Shaping an antibody Fv against a Flavobacterium YcxB family protein

A lysine near the end of a helix stands out at this site on the target, a YcxB family protein from Flavobacterium. It offers a binder both a positive charge and a long hydrocarbon stem, and it shares its helix with a methionine, an isoleucine and several acidic residues.

Target sequence: MKENFKNRIGVTSKLLFKEDVLEVFSKDIGSSELNFSGFENISEIKDYFFIALKTGLNIMIPKSEIKNVETLRDELKMITEKKGISFISELEWEWK

Starting Fv: VH: EVQLVESGGGLVQPGGSLRLSCAASEISFRLTIMRWVRQAPGKGLEWVSDIDFYGSTDYADSVKGRFSISRDNSKNTMYLQMSDLRAEDTAVYYCARVSYISGELQVVWGQGTTVTVSS VL: DIQMTQSPASLSASVGDRVTISCQASQDVGRFLNWYQHKPGRAPKLLIFDATSLKTGVPSRFSGSGSGTHFTLTISSLQPEDIATYYCLQTRGYPPTFGGGTKVEIK

In silico complex, binder last:
């Protein structure tokens, strides 16, 4: 895990996969579209997925807001497979 | 269980065209890669083309401009339109479906269809 | 394009022998390296993904190692049903590229 996850774009409540983009909806902010070409890596810990952007920002996806976490993990891994970027699973990681 | 069935192979003259089909037995997850791989007689495996769920396509340099991959999600079918066929395109063509299921990479293959380009 | 150089091109070994097949990438492919088994008249079969991860249902005598540019597939005790051609495939970048293959035969 990177040392600072506090540089995040809102808490994500809905995801929609589209052509080469991920549409992200935050309850308090609305929606945005993220090009897959802008992804640096994808990671997970016990309760979250993170999408690291090449800009240095991270999208935080709480697993509690996801209907099927296993399906989302598989979809995120397919993005990392297609783009040749890392998928990093740290299920034992703890906040410090 | 996903099963893939190729069809549309056959004998064709140089300069001719064929359309290969790859039908899947069930609706795939939204994020899959569909792939064509070929094996010419006496040669190894060669990647030909990919199409992902988003419609992004990629081609080997040897077929770029002559082959066109497409998919019809309503029919669970992928196509390879081959044009301006040459002797070196003679091969067994396999389709494959690439996905992750429960954290494990899954690659499902068809049995292959033979394309022969000959005068 | 990333070239995959596979060696040896062929080998002949006895039942029970340890067999090692190597694959060298022209560029760093990280762990994006898969191993396939291909028997005549059959579709290819994925054995190893992410360089070292054994597919469910593949016998434990198969193992993969390496990262970056040098990878190996090992069969710890060769069996008659392992007669096949083995291919590495890099998927780090497009185009995905196969190694030239290693034909494994029983003496």
């Amino acid at each position: 895990m990177k040392e600072n996850f506090k540089n995040r774009i809102g808490v994500t409540s809905k995801l929609l996969f589209k052509e080469d983009v991920l549409e992200v909806f935050s309850k308090d902010i609305g929606s945005s579209e993220l090009n897959f070409s802008g992804f640096e890596n994808i990671s997970e810990i016990k309760d979250y997925f993170f999408i690291a952007l090449k800009t240095g920002l991270n999208i935080m996806i709480p697993k509690s807001e996801i209907k099927n976490v296993e399906t989302l993990r598989d979809e995120l891994k397919m993005i990392t497979e297609k783009k040749g970027i890392s998928f990093i699973s740290e299920l034992e990681w703890e906040w410090k | 269980e996903v099963q893939l069935v190729e069809s549309g192979g056959g004998l064709v003259q140089p300069g001719g065209s064929l359309r290969l089909s790859c039908a899947a037995s069930e609706i795939s997850f939204r994020l899959t890669i569909m792939r064509w791989v070929r094996q010419a007689p006496g040669k190894g495996l060669e990647w030909v083309s990919d199409i992902d769920f988003y419609g992004s396509t990629d081609y080997a340099d040897s077929v770029k401009g002559r082959f066109s991959i497409s998919r019809d999600n309503s029919k669970n079918t992928m196509y390879l339109q081959m044009s301006d066929l040459r002797a070196e395109d003679t091969a067994v063509y396999y389709c494959a479906r690439v996905s992750y299921i429960s954290g494990e990479l899954q690659v499902v293959w068809g049995q292959g269809t033979t394309v022969t380009v000959s005068s | 394009d990333i070239q995959m150089t596979q060696s040896p091109a062929s080998l002949s070994a006895s039942v029970g022998d340890r067999v090692t097949i190597s694959c060298q990438a022209s560029q760093d492919v990280g762990r994006f390296l898969n191993w396939y088994q291909h028997k005549p008249g059959r579709a290819p079969k994925l054995l190893i993904f992410d360089a070292t991860s054994l597919k469910t249902g593949v016998p434990s005598r198969f193992s993969g190692s390496g990262s970056g540019t040098h990878f190996t597939l090992t069969i710890s005790s060769l069996q008659p049903e392992d007669i096949a051609t083995y291919y590495c495939l890099q998927t780090r970048g497009y185009p995905p590229t196969f190694g030239g293959g290693t034909k494994v035969e029983i003496k």

All structures and outcomes here are computed predictions, plausible but untested by experiment. Binder residues carry HC for heavy chain or LC for light chain, target residues have no prefix, and numbering is sequential along each chain.

At the start, HC D52 forms a salt bridge with that lysine, K82, and LC Y94 rests against it. HC L31, HC I33 and HC Y100 gather around M78, HC Y54 covers a neighboring patch around F36, and the light chain meets the helix end near E81 and G84.

The first trial, HC L31->M + HC Y54->F, is expected to enhance affinity greatly. In CDR-H1, the methionine keeps leucine's contact with E75 and trades M78 for I79. In CDR-H2, phenylalanine lies against F17, K18, E19 and F36, as tyrosine did. Elsewhere, HC R30 gains a salt bridge to E75, HC F53 reaches I79, HC D52 settles against K82, and LC D50 is no longer near the like-charged E81. A flexible chain and a ring without its hydroxyl may allow closer seating, though neither change can be credited alone. Both enter the running best.

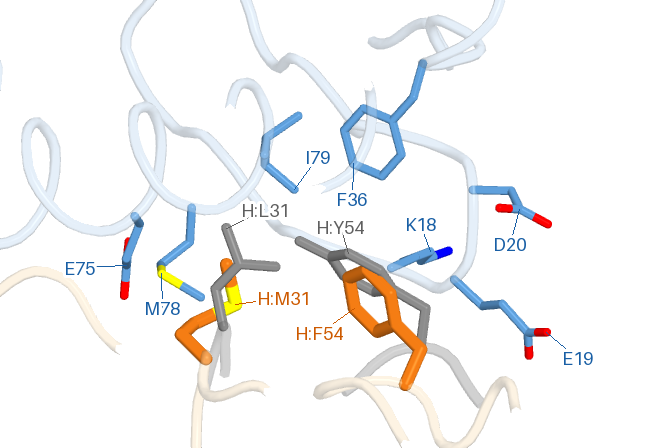
HC Y54->F and HC L31->M, with old side chains in gray, new ones in orange, and target residues including E19, F36, E75, M78 and I79 in blue. Here and below, any dashes link polar atoms that lie close in one sampled model; the text goes by what most predictions agree on, which may be fewer bonds.

With HC V98->L, predicted affinity is lower. This CDR-H3 residue only grazes M78 as either valine or leucine, so the contacts do not explain the loss. Valine stays.

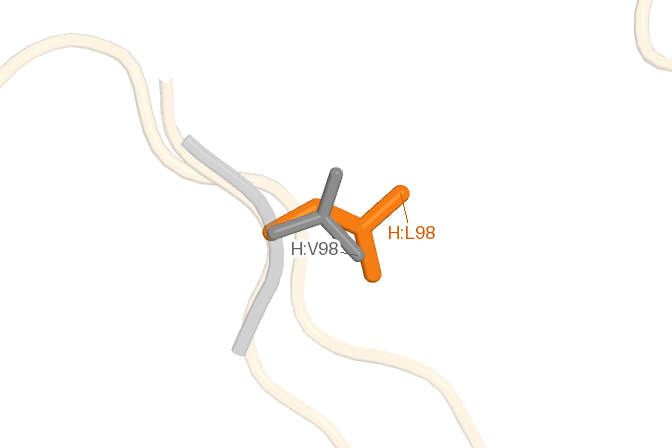
HC V98->L, with no target residue near enough to draw.

HC I101->E leaves predicted affinity about the same. Both side chains only brush D74 from CDR-H3, perhaps too lightly for the added negative charge to matter. The running best is unchanged.

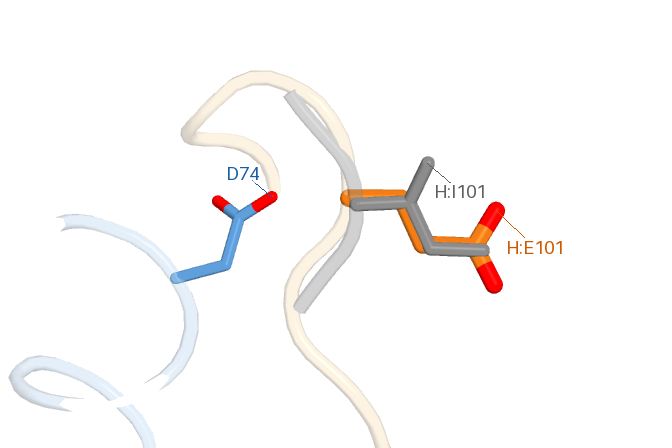
HC I101->E beside target D74.

HC D52->E is expected to reduce affinity sharply. Glutamate still touches K82, but loses aspartate's salt bridge and comes near the acidic D20, while HC F53 parts from I79. One extra methylene apparently moves the charge from a favorable spot to a repulsive one, and aspartate is retained.

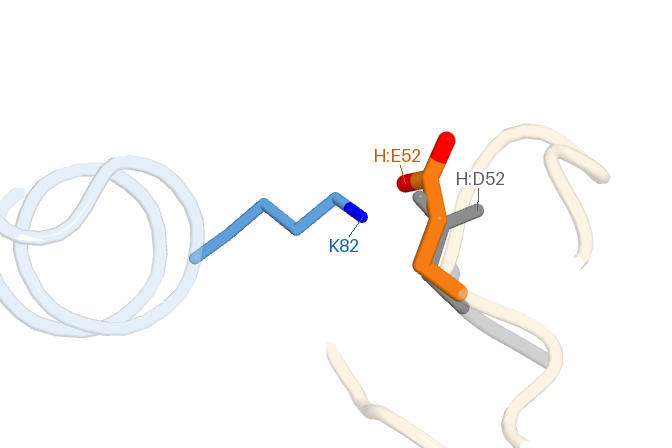
HC D52->E beside target K82.

For HC F53->V + HC Y100->H, predicted affinity is far lower. In the running best, HC F53 lies across M78, I79 and K82, and HC Y100 across D74, K77 and M78. The variant cannot be placed reliably on the target, so its contacts are unknown. Smaller side chains plausibly cover the helix less well, but either change could be responsible, and both are dropped.

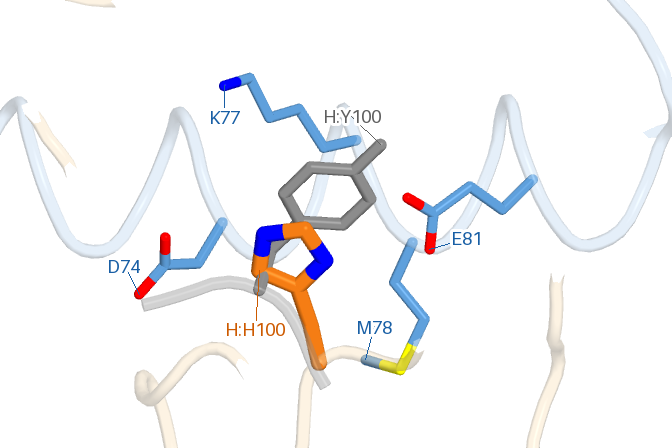
HC Y100->H with target D74, K77, M78 and E81.

The next trial, HC I101->E + HC S102->H + LC R92->K, gives higher predicted affinity. The glutamate skims D74 as isoleucine did, and histidine preserves serine's backbone hydrogen bond to D74. In CDR-L3, lysine, like arginine, leans on G84 and hydrogen bonds to its backbone. These unchanged contacts leave the gain unexplained. Since the glutamate alone made little difference, the other changes or the combination probably matter. All three are carried forward.

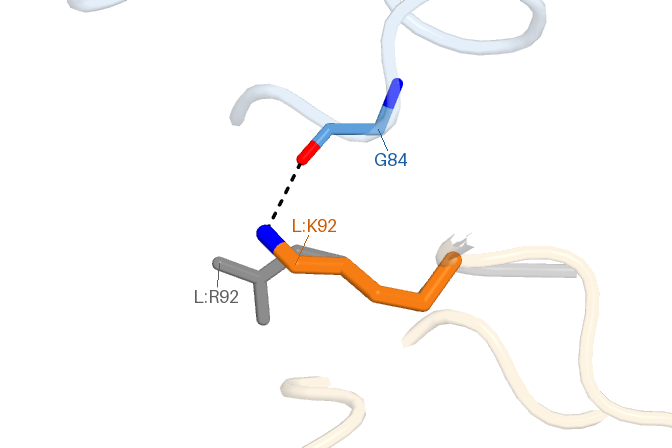
LC R92->K beside target G84.

Predicted affinity is much lower after HC I33->L + HC F54->L. In CDR-H1, isoleucine sits snugly against M78 and K82, which leucine scarcely reaches. HC L54 keeps E19 and F36 but gives up the ring's contacts with F17 and K18. HC M31 also loses I79, and HC F53 loses K82. Both replacements are hydrophobic, which suggests that shape matters at one or both positions. Neither is kept.

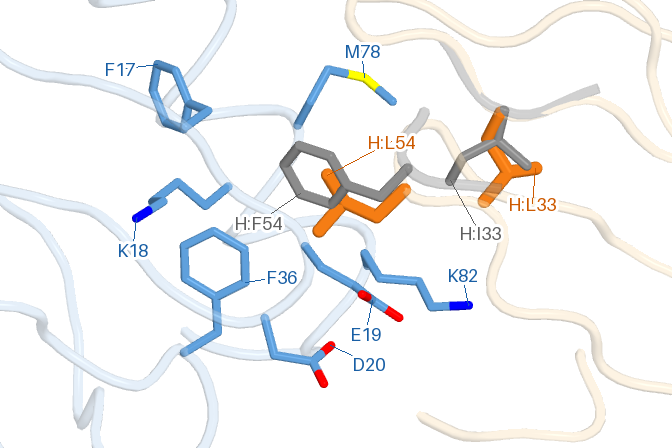
HC F54->L and HC I33->L with target residues including F17, K18, F36, M78 and K82.

HC D58->I + LC Y94->H is expected to reduce affinity. In the running best, HC D58 in CDR-H2 has its own salt bridge to K82, whereas isoleucine finds no lasting contact. Histidine only grazes the lysine that tyrosine rested against, and HC M31 slips off I79. A looser hold on K82 is the likely cost, and the pair is set aside.

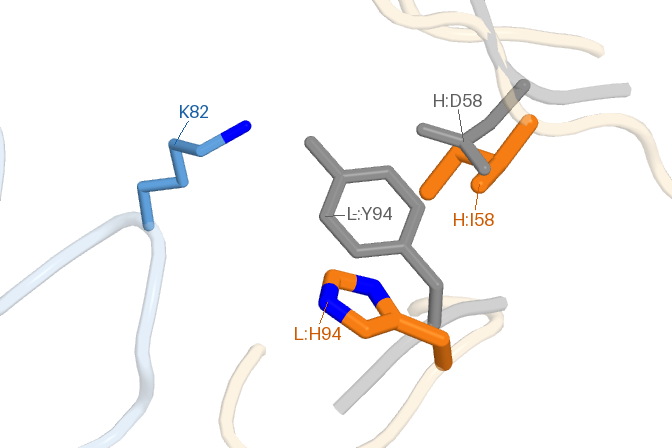
LC Y94->H and HC D58->I around target K82.

HC F53->L + LC Y94->R makes predicted affinity far lower. Leucine retains M78 and K82 but misses I79, and arginine replaces the tyrosine ring with a positive charge next to K82. Although HC F54 now touches K82, the HC D58 salt bridge disappears. Repulsion and thinner packing may both contribute. The running best stands.

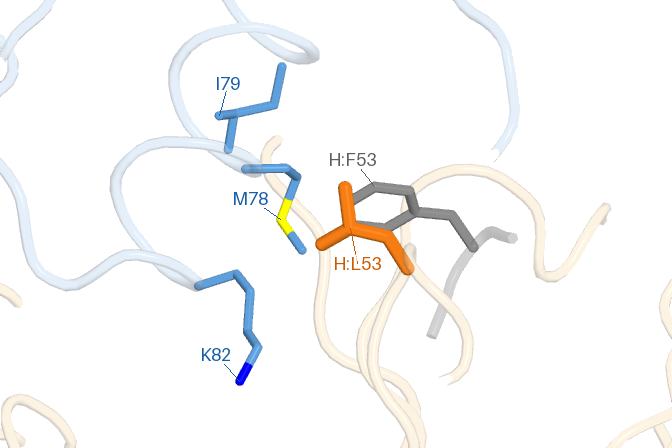
HC F53->L with target M78, I79 and K82.

Under HC F54->Y + HC D58->A + LC Y94->D, predicted affinity is lower. Tyrosine holds E19 and F36 but exchanges F17 and K18 for D20. Alanine cannot form the salt bridge to K82, and LC D94, despite its complementary charge, has no stable contact in place of the ring's. An acid near a lysine seems to help only with suitable reach and direction. None of these changes is adopted.

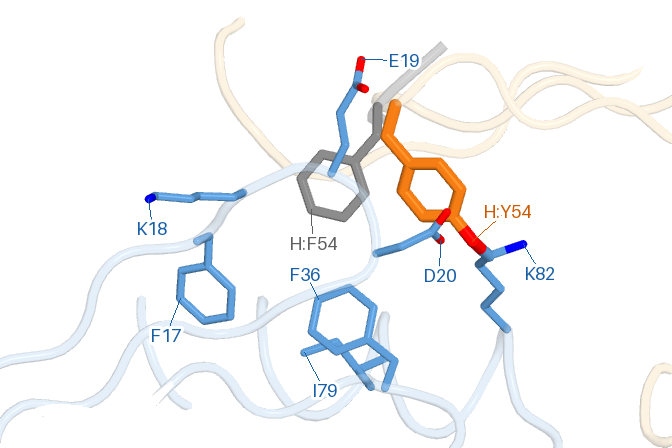
HC F54->Y with target residues including F17, K18, E19, D20 and F36.

HC F29->Y is expected to enhance affinity. Neither ring makes a persistent contact with the target, but the neighbors in CDR-H1 shift: HC R30 moves its salt bridge from E75 to D74, and HC M31 gains M78. The hydroxyl may act indirectly by adjusting how the loop sits. Tyrosine joins the running best.

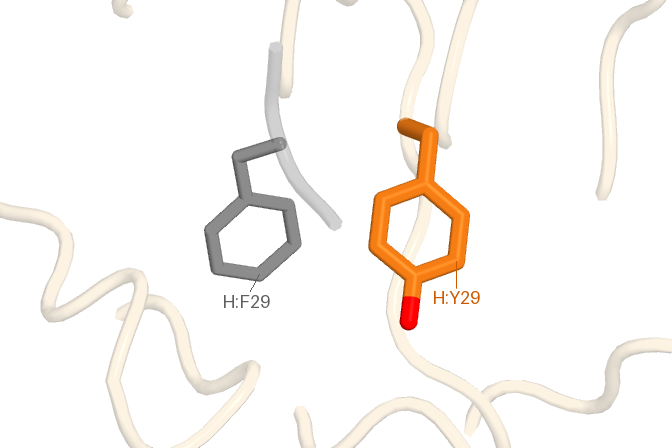
HC F29->Y, with the old binder laid onto the new pose and no target residue near enough to draw.

A large reduction in affinity is expected from HC V98->P + LC Y94->D. The valine lightly touches M78 and the tyrosine flanks K82, but the variant yields no trustworthy arrangement to compare. Proline may distort CDR-H3, and aspartate removes the ring beside the lysine. Both are discarded.

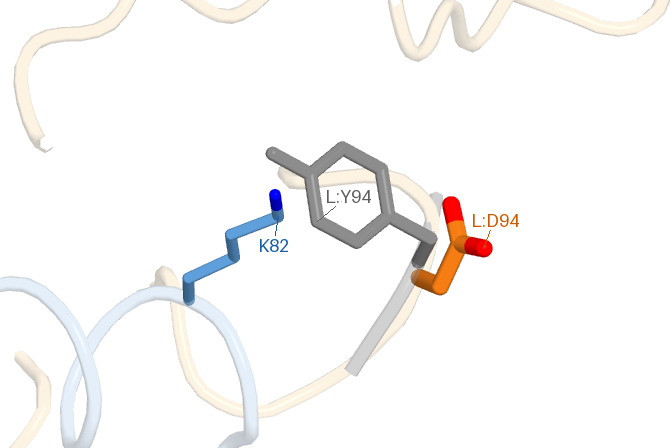
LC Y94->D beside target K82.

LC T91->S has little effect on predicted affinity. Serine makes the same hydrogen bond from CDR-L3 to E81, suggesting that threonine's methyl group is dispensable. The running best keeps threonine.

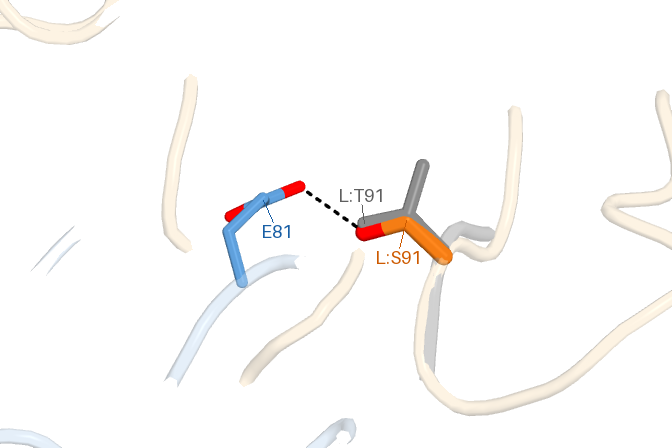
LC T91->S beside target E81.

With HC V98->F + HC G103->K, predicted affinity is much lower. Phenylalanine, like valine, only skims M78, and adds a faint contact with E81. Lysine lies against R73, but glycine's backbone hydrogen bonds to D74 and K77 are gone. HC Y100 shifts from D74 to E81, LC F32 leaves T80, and LC D50 gains a salt bridge to K77. Glycine may permit a loop shape that lysine cannot easily adopt, though the bulky phenylalanine could also disturb CDR-H3. Neither change is retained.

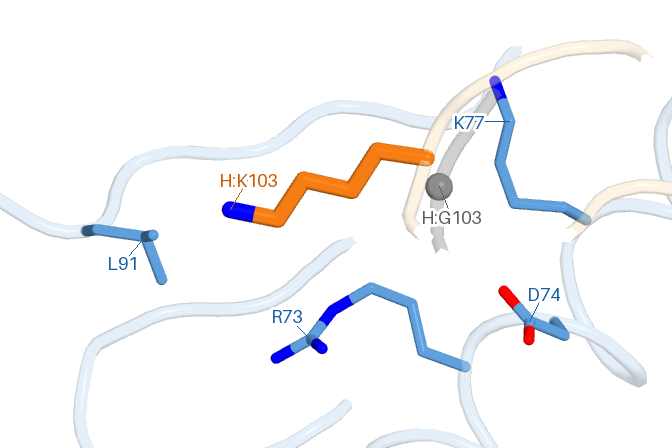
HC G103->K with target R73, D74, K77 and L91.

HC M31->W + HC F54->W + LC T91->V is expected to reduce affinity. HC W31 keeps methionine's contacts with F17 and E75 but swaps M78 for I79. HC W54 retains K18 and E19 while leaving F17 and F36 for I79 and K83. Valine lacks the hydroxyl that bonded to E81. In addition, HC R30 loses its salt bridge, HC D52 nears the like-charged E19, and LC F32 leaves T80 and E81 as HC Y100 reaches E81. The larger rings may displace the binder, but their effect cannot be separated from the lost hydrogen bond. These changes are dropped.

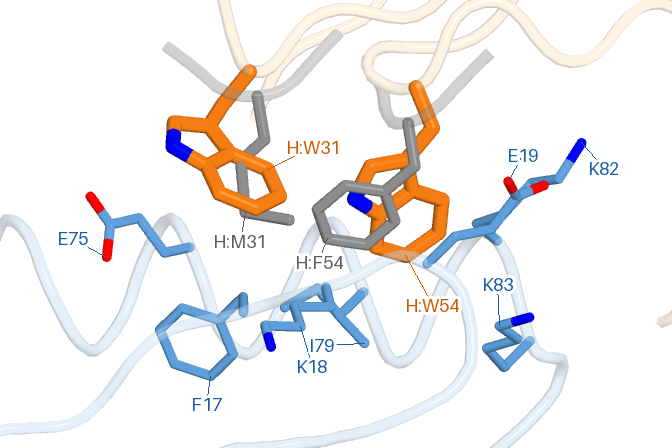
HC F54->W and HC M31->W with target residues including F17, K18, E19, E75, I79 and K83.

The best design overall carries HC F29->Y + HC L31->M + HC Y54->F + HC I101->E + HC S102->H + LC R92->K. Its predicted affinity is far higher than that of the starting Fv, and its interface is modelled with confidence.

Final Fv: VH: EVQLVESGGGLVQPGGSLRLSCAASEISYRMTIMRWVRQAPGKGLEWVSDIDFFGSTDYADSVKGRFSISRDNSKNTMYLQMSDLRAEDTAVYYCARVSYEHGELQVVWGQGTTVTVSS VL: DIQMTQSPASLSASVGDRVTISCQASQDVGRFLNWYQHKPGRAPKLLIFDATSLKTGVPSRFSGSGSGTHFTLTISSLQPEDIATYYCLQTKGYPPTFGGGTKVEIK

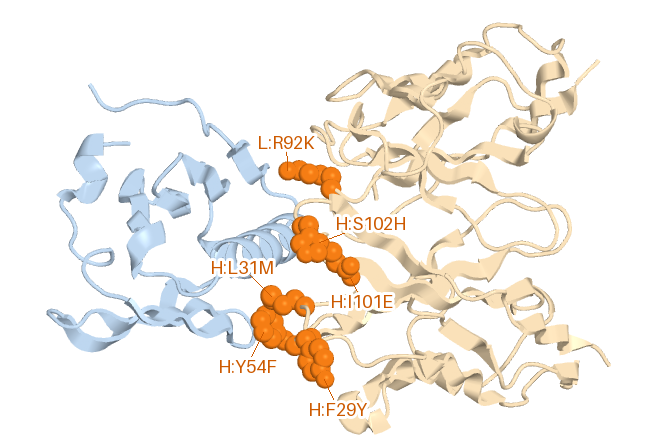
The whole final complex, with the target in pale blue, the binder in pale orange and side chains that differ from the start as orange spheres.

The predictions favor a binder that surrounds K82, with aspartates at HC 52 and HC 58 for its charge and tyrosine at LC 94 alongside. They favor fitted hydrophobic cover around M78 from HC M31, HC I33, HC F53 and HC Y100, and phenylalanine at HC 54 over F17 and F36. Polar anchors complete the interface: HC R30 at D74, apparently helped by HC Y29, the backbone of HC G103 at D74 and K77, a small hydroxyl side chain at LC 91 for E81, and a long hydrogen bond donor at LC 92 for G84.

The clearest things to avoid, each tested alone, are a longer acid at HC 52 and the larger leucine at HC 98. From combined changes, and so less certainly, the predictions also disfavor shrinking the interface rings, tryptophan at HC 31 or HC 54, either charge at LC 94, and replacing the glycine at HC 103.